Student: The target is a Rhodobacterales protein containing an NADH:ubiquinone oxidoreductase intermediate-associated protein 30 domain.

Its sequence, possibly just one domain, is: MPKKALKLKKLLIVLSLIIIGNTQLIAENLIESGRWIYFADNVMGGISVGSSEYVIVASGKAIRLYGEVSTKNNGGFIQVRMPYSIDQLEKYKGIKIKMKGNGDEYFLHLRNRSSRLPWQYYHASFKSEPTWKEVNIPFEQFKRSSNFMKSVFDPSSIKTIGIVAYGKDHTADVMVSELEFY

The starting 68-residue minibinder is: GGYFPNMTPEEKKFLENFEKAFDKLAKFLEKYGDELGLSPEDIEEILRERVKEFYRKLQEIRERAKQQ

Folding the sequences together gives this model.
């Protein structure tokens, strides 16, 4: 082989390995890359009071959701929510979440094209503990909130992802350090 | 479940009727809005006003149920 042709062949091999390696390496942690926005039931006349903040943890950062949830005035939630637009989620099986909290139950809310109203979403719960825990929540575990939605969640059209405290009067305090599709 | 814990049967029926009517209205406006001269902004306002009216009426129903 002439030296020029061998050098080009080595360059192409290196470029191929870089491309393959880059596409295989890392599930995206949406806590790190996402833009999480707090809001509460005041948008519908509720009186829940809370906040969110980023907290430094060993793995980087976590988002904390905390406050007092009240079901008065047709309310009953506080949440953090991020917009999400992805057209390739059909290759994934669900959501992995790593969380720590005050022992109460919290929820993931997913909204897609069939979610027209504020109270229309697909949801799955997770139980928090005072120590960090990981759970995998398959998409099949997400249930519709209304019979006017399609019963099977279609992940290909997700519009938003939410971490929510709702459904009863309680004190919310939960941290999420990882949220990834798997 | 959802946002409305502890609903009475009347409240559940009101919610179901509203969801049915709202879905039909939203689909109609999505399909025919351009032909009716409605901007996306106009459609959004129409739908938002329906949701506001729903919350107001639901609160009225719930207040009556507490007086029973």
């Amino acid at each position: 082989m002439p030296k020029k042709a061998l050098k080009l062949k080595k360059l192409l091999i290196v470029l191929s390995l870089i491309i393959i390696g880059n596409t295989q390496l890392i599930a995206e942690n949406l806590i790190e890359s996402g833009r999480w926005i707090y809001f509460a039931d005041n948008v519908m006349g509720g009186i829940s009071v809370g906040s969110s903040e980023y907290v430094i943890v060993a793995s980087g950062k976590a988002i904390r959701l905390y406050g007092e949830v009240s079901t008065k005035n047709n309310g009953g939630f506080i949440q953090v929510r991020m917009p999400y637009s992805i057209d390739q989620l059909e290759k994934y099986k669900g959501i992995k979440i790593k969380m720590k909290g005050n022992g109460d139950e919290y929820f993931l809310h997913l909204r897609n094209r069939s979610s027209r109203l504020p109270w229309q979403y697909y949801h799955a719960s997770f139980k928090s503990e005072p120590t960090w825990k990981e759970v995998n929540i398959p998409f099949e575990q997400f249930k519709r909130s209304s019979n006017f939605m399609k019963s099977v969640f279609d992940p290909s059209s997700i519009k938003t992802i939410g971490i929510v405290a709702y459904g009863k009067d309680h004190t919310a305090d939960v941290m999420v350090s990882e949220l990834e599709f798997y | 479940g959802g946002y409305f814990p502890n609903m009475t049967p009347e409240e559940k029926k009101f919610l179901e009727n509203f969801e049915k009517a709202f879905d039909k209205l939203a689909k109609f406006l999505e399909k025919y809005g351009d032909e009716l001269g409605l901007s996306p902004e106009d459609i959004e306002e129409i739908l938002r006003e329906r949701v506001k009216e729903f919350y107001r009426k639901l609160q009225e129903i719930r207040e009556r149920a507490k007086q029973q």

Where do they meet?

Tutor: Mostly at target loops, including R116 through Y121 and S145 through F148, with nearby M44 and F77. The binder covers these with an N-terminal loop and two helices. All structures and binding changes here are computed, not measured.

Student: Would ordering Y3→L + P5→N + A26→Q + F54→Q give me a better binder?

Tutor: No, a far worse one is predicted. In the parent, our best design so far, loop residue Y3 lies against target M44, F77 and W119 and hydrogen-bonds to Q79 and R111, while binder F54 meets target W119. This candidate has no reliable pose. Losing both rings may explain that, but neither loss is isolated.

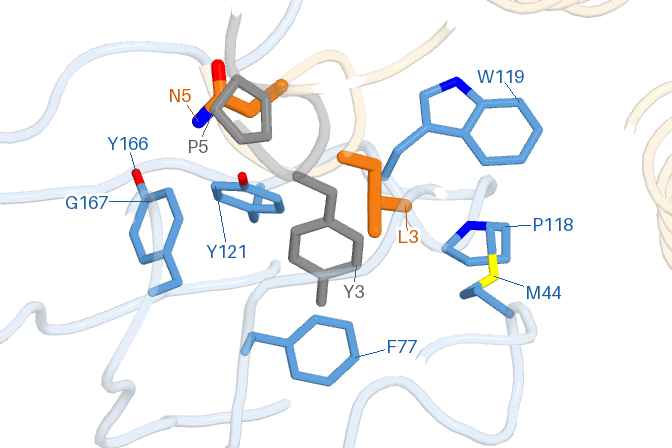
Y3→L + P5→N near target M44, F77, W119 and G167, with old side chains gray, new ones orange and target residues blue. Only one of the repeated predictions is pictured each time, with dashes for its possible hydrogen bonds; the discussion ignores those that don't recur across predictions.

Student: What is the expected affinity change for Y55→F?

Tutor: None to speak of, so the parent stays. Either ring on helix 2 contacts target M44 and W119, suggesting the hydroxyl is dispensable.

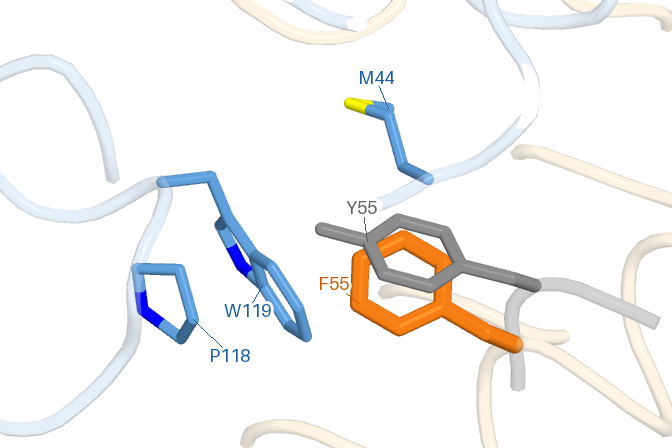
Y55→F beside target M44, P118 and W119.

Student: Is L15→R + E19→Q + F54→I + R62→L enhancing, neutral or detrimental?

Tutor: Strongly detrimental, by prediction. The parent's L15, E19 and F54 all engage target W119, and its R62 hydrogen-bonds to target N74. The new placement is uncertain, perhaps because so much changes around that tryptophan.

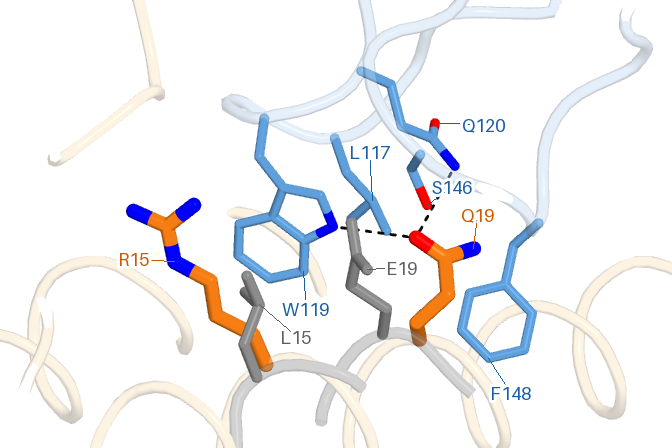
E19→Q + L15→R near target W119, Q120 and S146.

Student: Does L15→P + Q59→E improve binding, or is it a liability?

Tutor: It's a predicted liability. Binder L15 rests on target W119, while Q59 only grazes target N73 and N74. No dependable pose emerges; proline may distort helix 1.

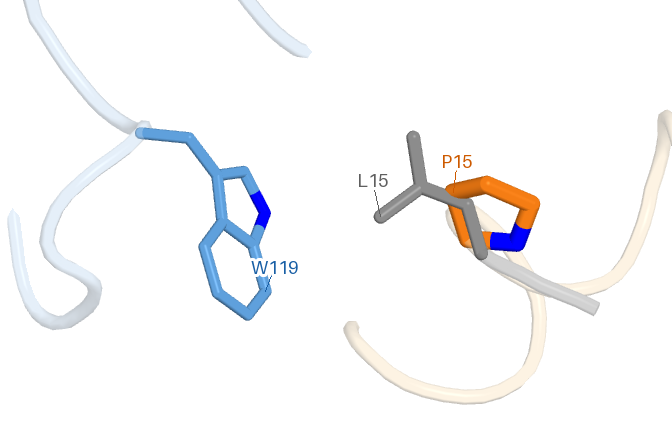
L15→P beside target W119.

Student: Is binding lost with E19→L?

Tutor: Yes, predicted binding declines sharply. Binder E19, on helix 1, hydrogen-bonds to target W119, Q120 and S146. Leucine's side chain cannot make those bonds, which probably explains why the candidate finds no convincing placement.

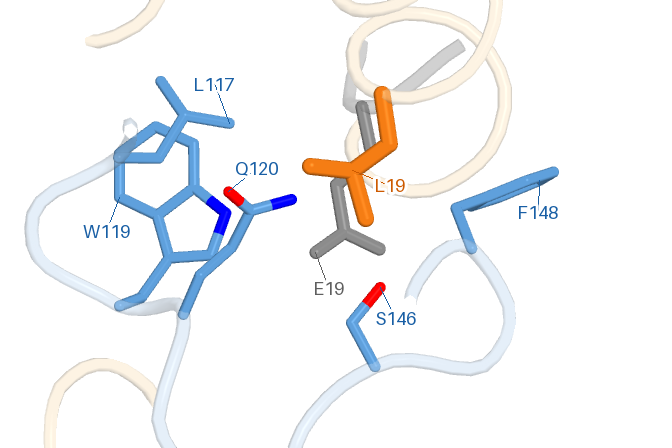
E19→L near target W119, Q120 and S146.

Student: Would P5→E + L15→A give me a better binder?

Tutor: No, a worse one is expected. Binder P5 contacts target T71 and G167, whereas glutamate only brushes G167. Alanine hardly reaches target W119, which leucine covers. Either loss of packing could contribute.

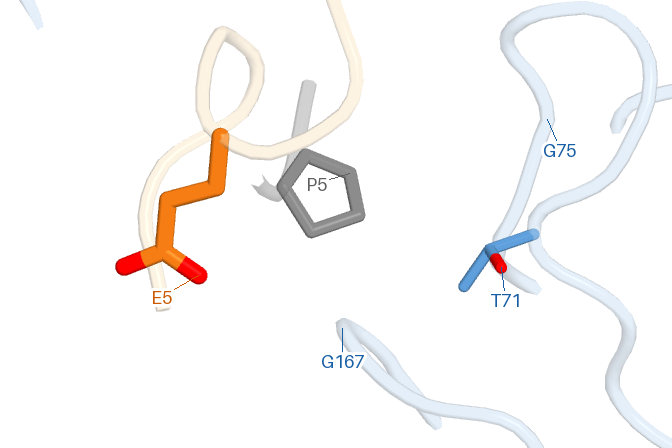
P5→E near target T71, G75 and G167.

Student: What affinity change should I expect from Q59→H?

Tutor: Essentially none is predicted. Both side chains on helix 2 merely skim target N74, so there seems little to gain or lose.

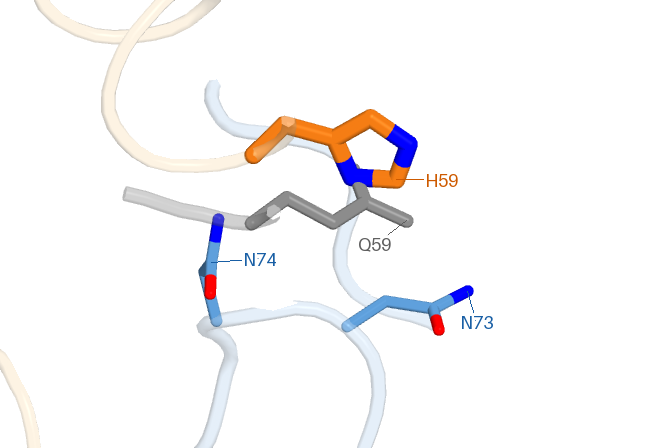
Q59→H beside target N73 and N74.

Student: How would you classify P5→N + A26→S?

Tutor: Neutral in the prediction. Asparagine trades proline's packing for a hydrogen bond to the backbone of target G75, while serine loosens alanine's contact with target R116. These may offset each other. The starting design remains the parent.

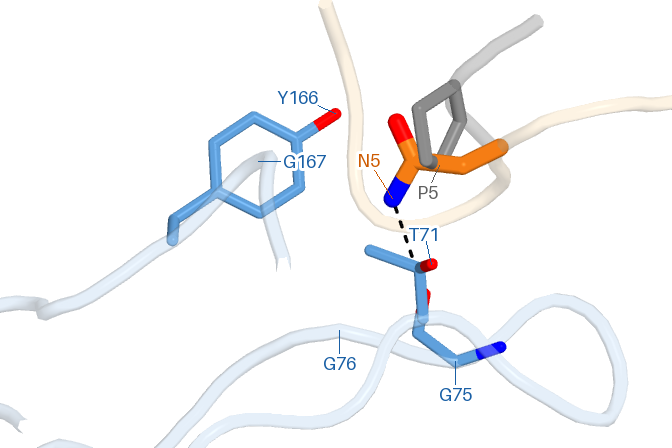
P5→N near target T71, G75 and G167.

Student: Does E16→Y + F22→Y improve binding, or is it a liability?

Tutor: It improves predicted binding and becomes the parent. On helix 1, Y16 settles against target F148, which glutamate scarcely reaches. Binder Y22 keeps phenylalanine's contact with target L117 and adds R116. Aromatic rings suit both a phenyl ring and arginine's flat end, so either mutation could help.

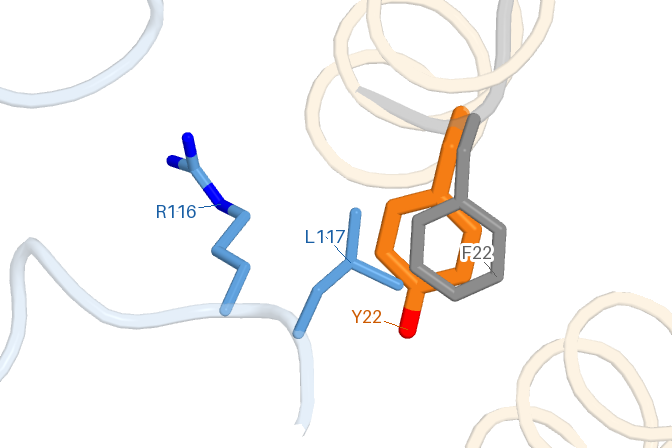
F22→Y beside target R116 and L117.

Student: Is binding lost with F54→W?

Tutor: Yes, modelled binding falls steeply. Both rings on helix 2 contact target W119, and binder G2 even gains a backbone hydrogen bond to target Y166. The contacts don't explain the decline.

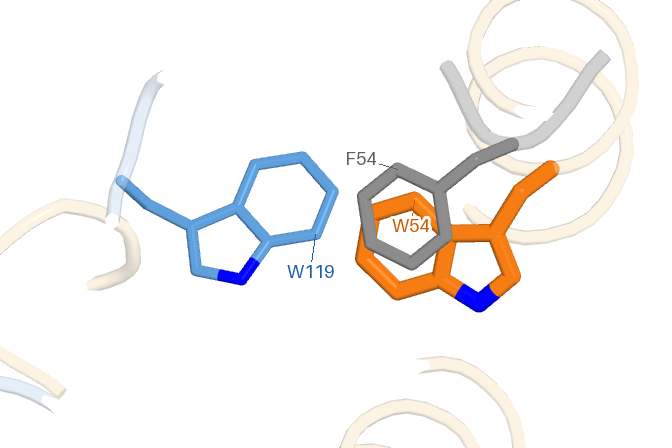
F54→W beside target W119.

Student: Would ordering Y16→V + E30→F + Q59→H + R62→E get me a better binder?

Tutor: No, a much worse one is predicted, with no trustworthy pose. It removes the ring against target F148, the acid paired with target R116 and the arginine bonded to target N74. Any of these could matter.

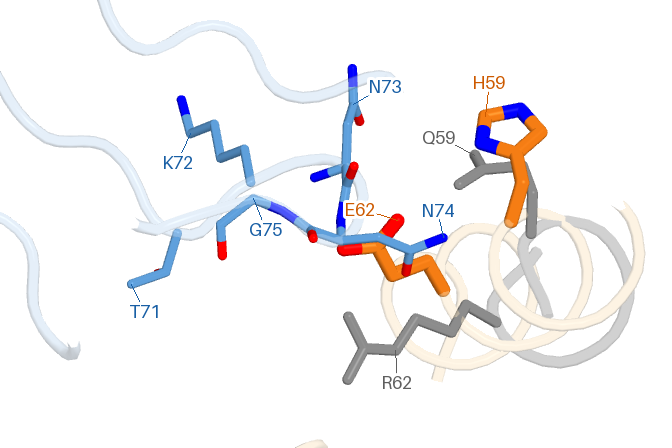
R62→E + Q59→H near target N73 and N74.

Student: What is the expected affinity change for R48→Q + V51→I + F54→W + Y55→L?

Tutor: A predicted increase, making this the parent. On helix 2, I51 keeps valine's contact with target P118 and adds L117. Binder W54 still meets target W119, and L55, like tyrosine, meets target M44 and W119. Position 48 has no lasting contact either way. Since F54→W alone fares badly, its surroundings seem to matter. Perhaps the smaller L55 makes room, but no single mutation can take the credit.

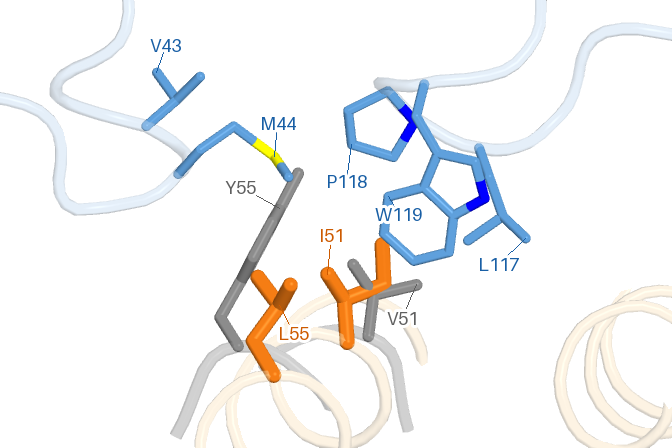
Y55→L + V51→I near target M44, L117, P118 and W119.

Student: Classify F4→V + E19→D + A26→R + Q59→E: enhancing, neutral or detrimental?

Tutor: Severely detrimental to computed affinity, with the pose unresolved. Valine removes a ring from target M44 and W119, aspartate may be too short for binder E19's hydrogen bonds, and arginine puts positive charge beside target R116. Their effects can't be separated.

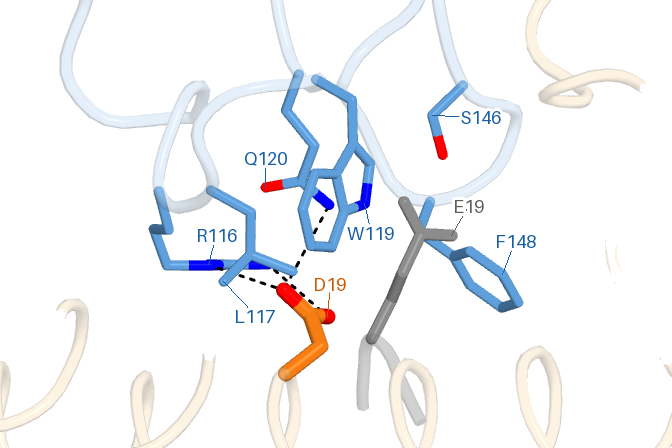
E19→D near target W119, Q120 and S146.

Student: Is F4→H an improvement or a liability?

Tutor: A large predicted liability. In the binder's loop, F4 nestles against target M44 and W119. Histidine yields no reliable placement, suggesting its smaller, more polar ring suits that greasy patch poorly.

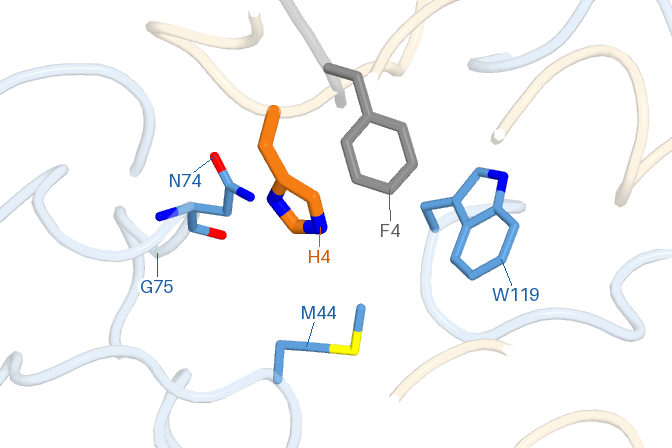
F4→H near target M44, N74 and W119.

Student: Is binding lost with L15→P + K20→E + Y22→F + Y32→F?

Tutor: Yes, predicted binding drops greatly. The parent's L15 touches target W119, its K20 target F148, and its Y22 target R116 and L117; its Y32 has no consistent partner. The new contacts are uncertain, though proline within helix 1 is again a suspect.

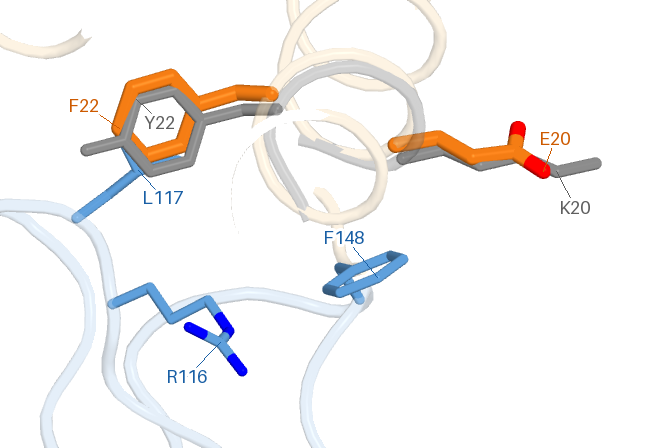
Y22→F + K20→E near target R116, L117 and F148.

Student: Would F4→L + F18→R + E19→Q + D23→T give me a better binder?

Tutor: No, a far worse one is expected, without a clear pose. Arginine brings charge to where binder F18 covers target L117 and W119, and threonine cannot keep D23's salt bridge to target R116. Binder positions 4 and 19, both sensitive on their own, also change.

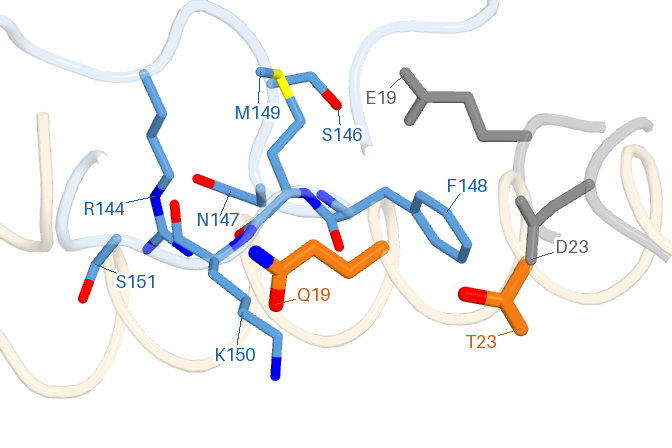
E19→Q + D23→T near target S146, N147 and F148.

Student: What affinity change is expected for K12→E?

Tutor: A computed increase, so it joins the parent. Neither residue on helix 1 steadily touches the target, so contacts don't explain it. Reversing the charge might help through helix stability or longer-range electrostatics.

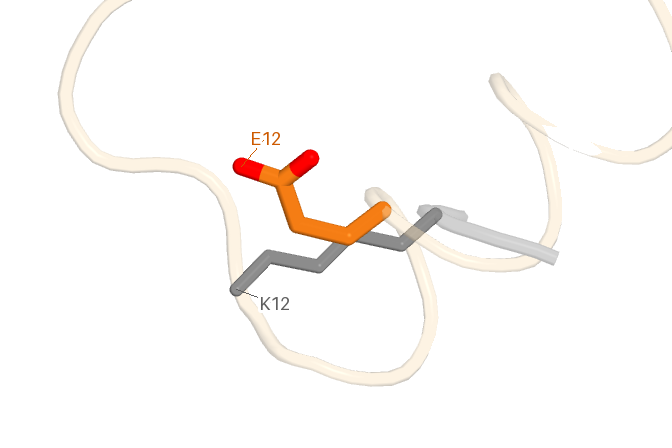
K12→E, with no target residue close enough to draw.

Student: How would you classify G1→Q + Y16→E + Y22→F + L55→Y?

Tutor: Strongly detrimental, as modelled. Glutamate gives up binder Y16's packing against target N147 and F148, and position 1 loses a faint touch on target H123. Binder F22 retains target R116 and L117. Binder Y55 adds target W119 to M44, but restores the W54 and Y55 pairing that fares badly in an earlier candidate. That pairing or the lost ring at 16 may be responsible.

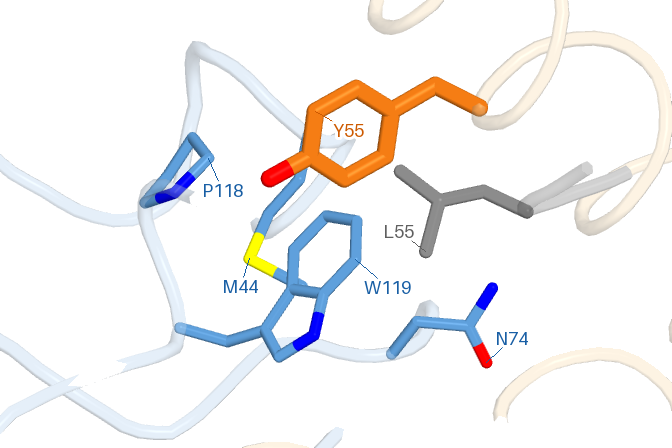
L55→Y near target M44, P118 and W119.

Student: Which design is best overall?

Tutor: The one carrying K12→E + E16→Y + F22→Y + R48→Q + V51→I + F54→W + Y55→L. It has a confidently modelled interface and is predicted to bind far better than the start.

Its sequence is: GGYFPNMTPEEEKFLYNFEKAYDKLAKFLEKYGDELGLSPEDIEEILQERIKEWLRKLQEIRERAKQQ

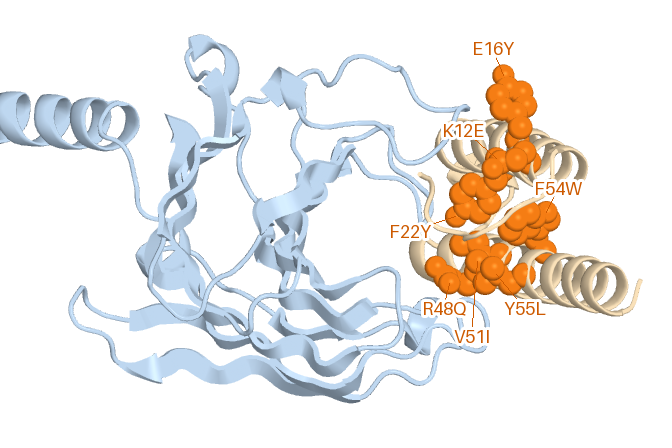
The final complex, with the target pale blue, the binder pale orange and side chains that differ from the start as orange spheres.

Student: What does this target want from a binder?

Tutor: The predictions favor aromatic and aliphatic cover over target M44 and W119, supplied by binder Y3, F4, L15, F18, W54 and L55, with I51 against target L117 and P118. They favor glutamate at binder position 19, hydrogen-bonding to target W119, Q120 and S146. Binder tyrosines 16 and 22 extend the packing to target F148 and R116, while binder acids D23 and E30 pair with that arginine.

They disfavor leucine at binder position 19, histidine at 4, tryptophan at 54 beside tyrosine at 55, and probably proline in helix 1. Neighboring positions are best judged together, since a side chain that hurts alone can belong to a favored combination.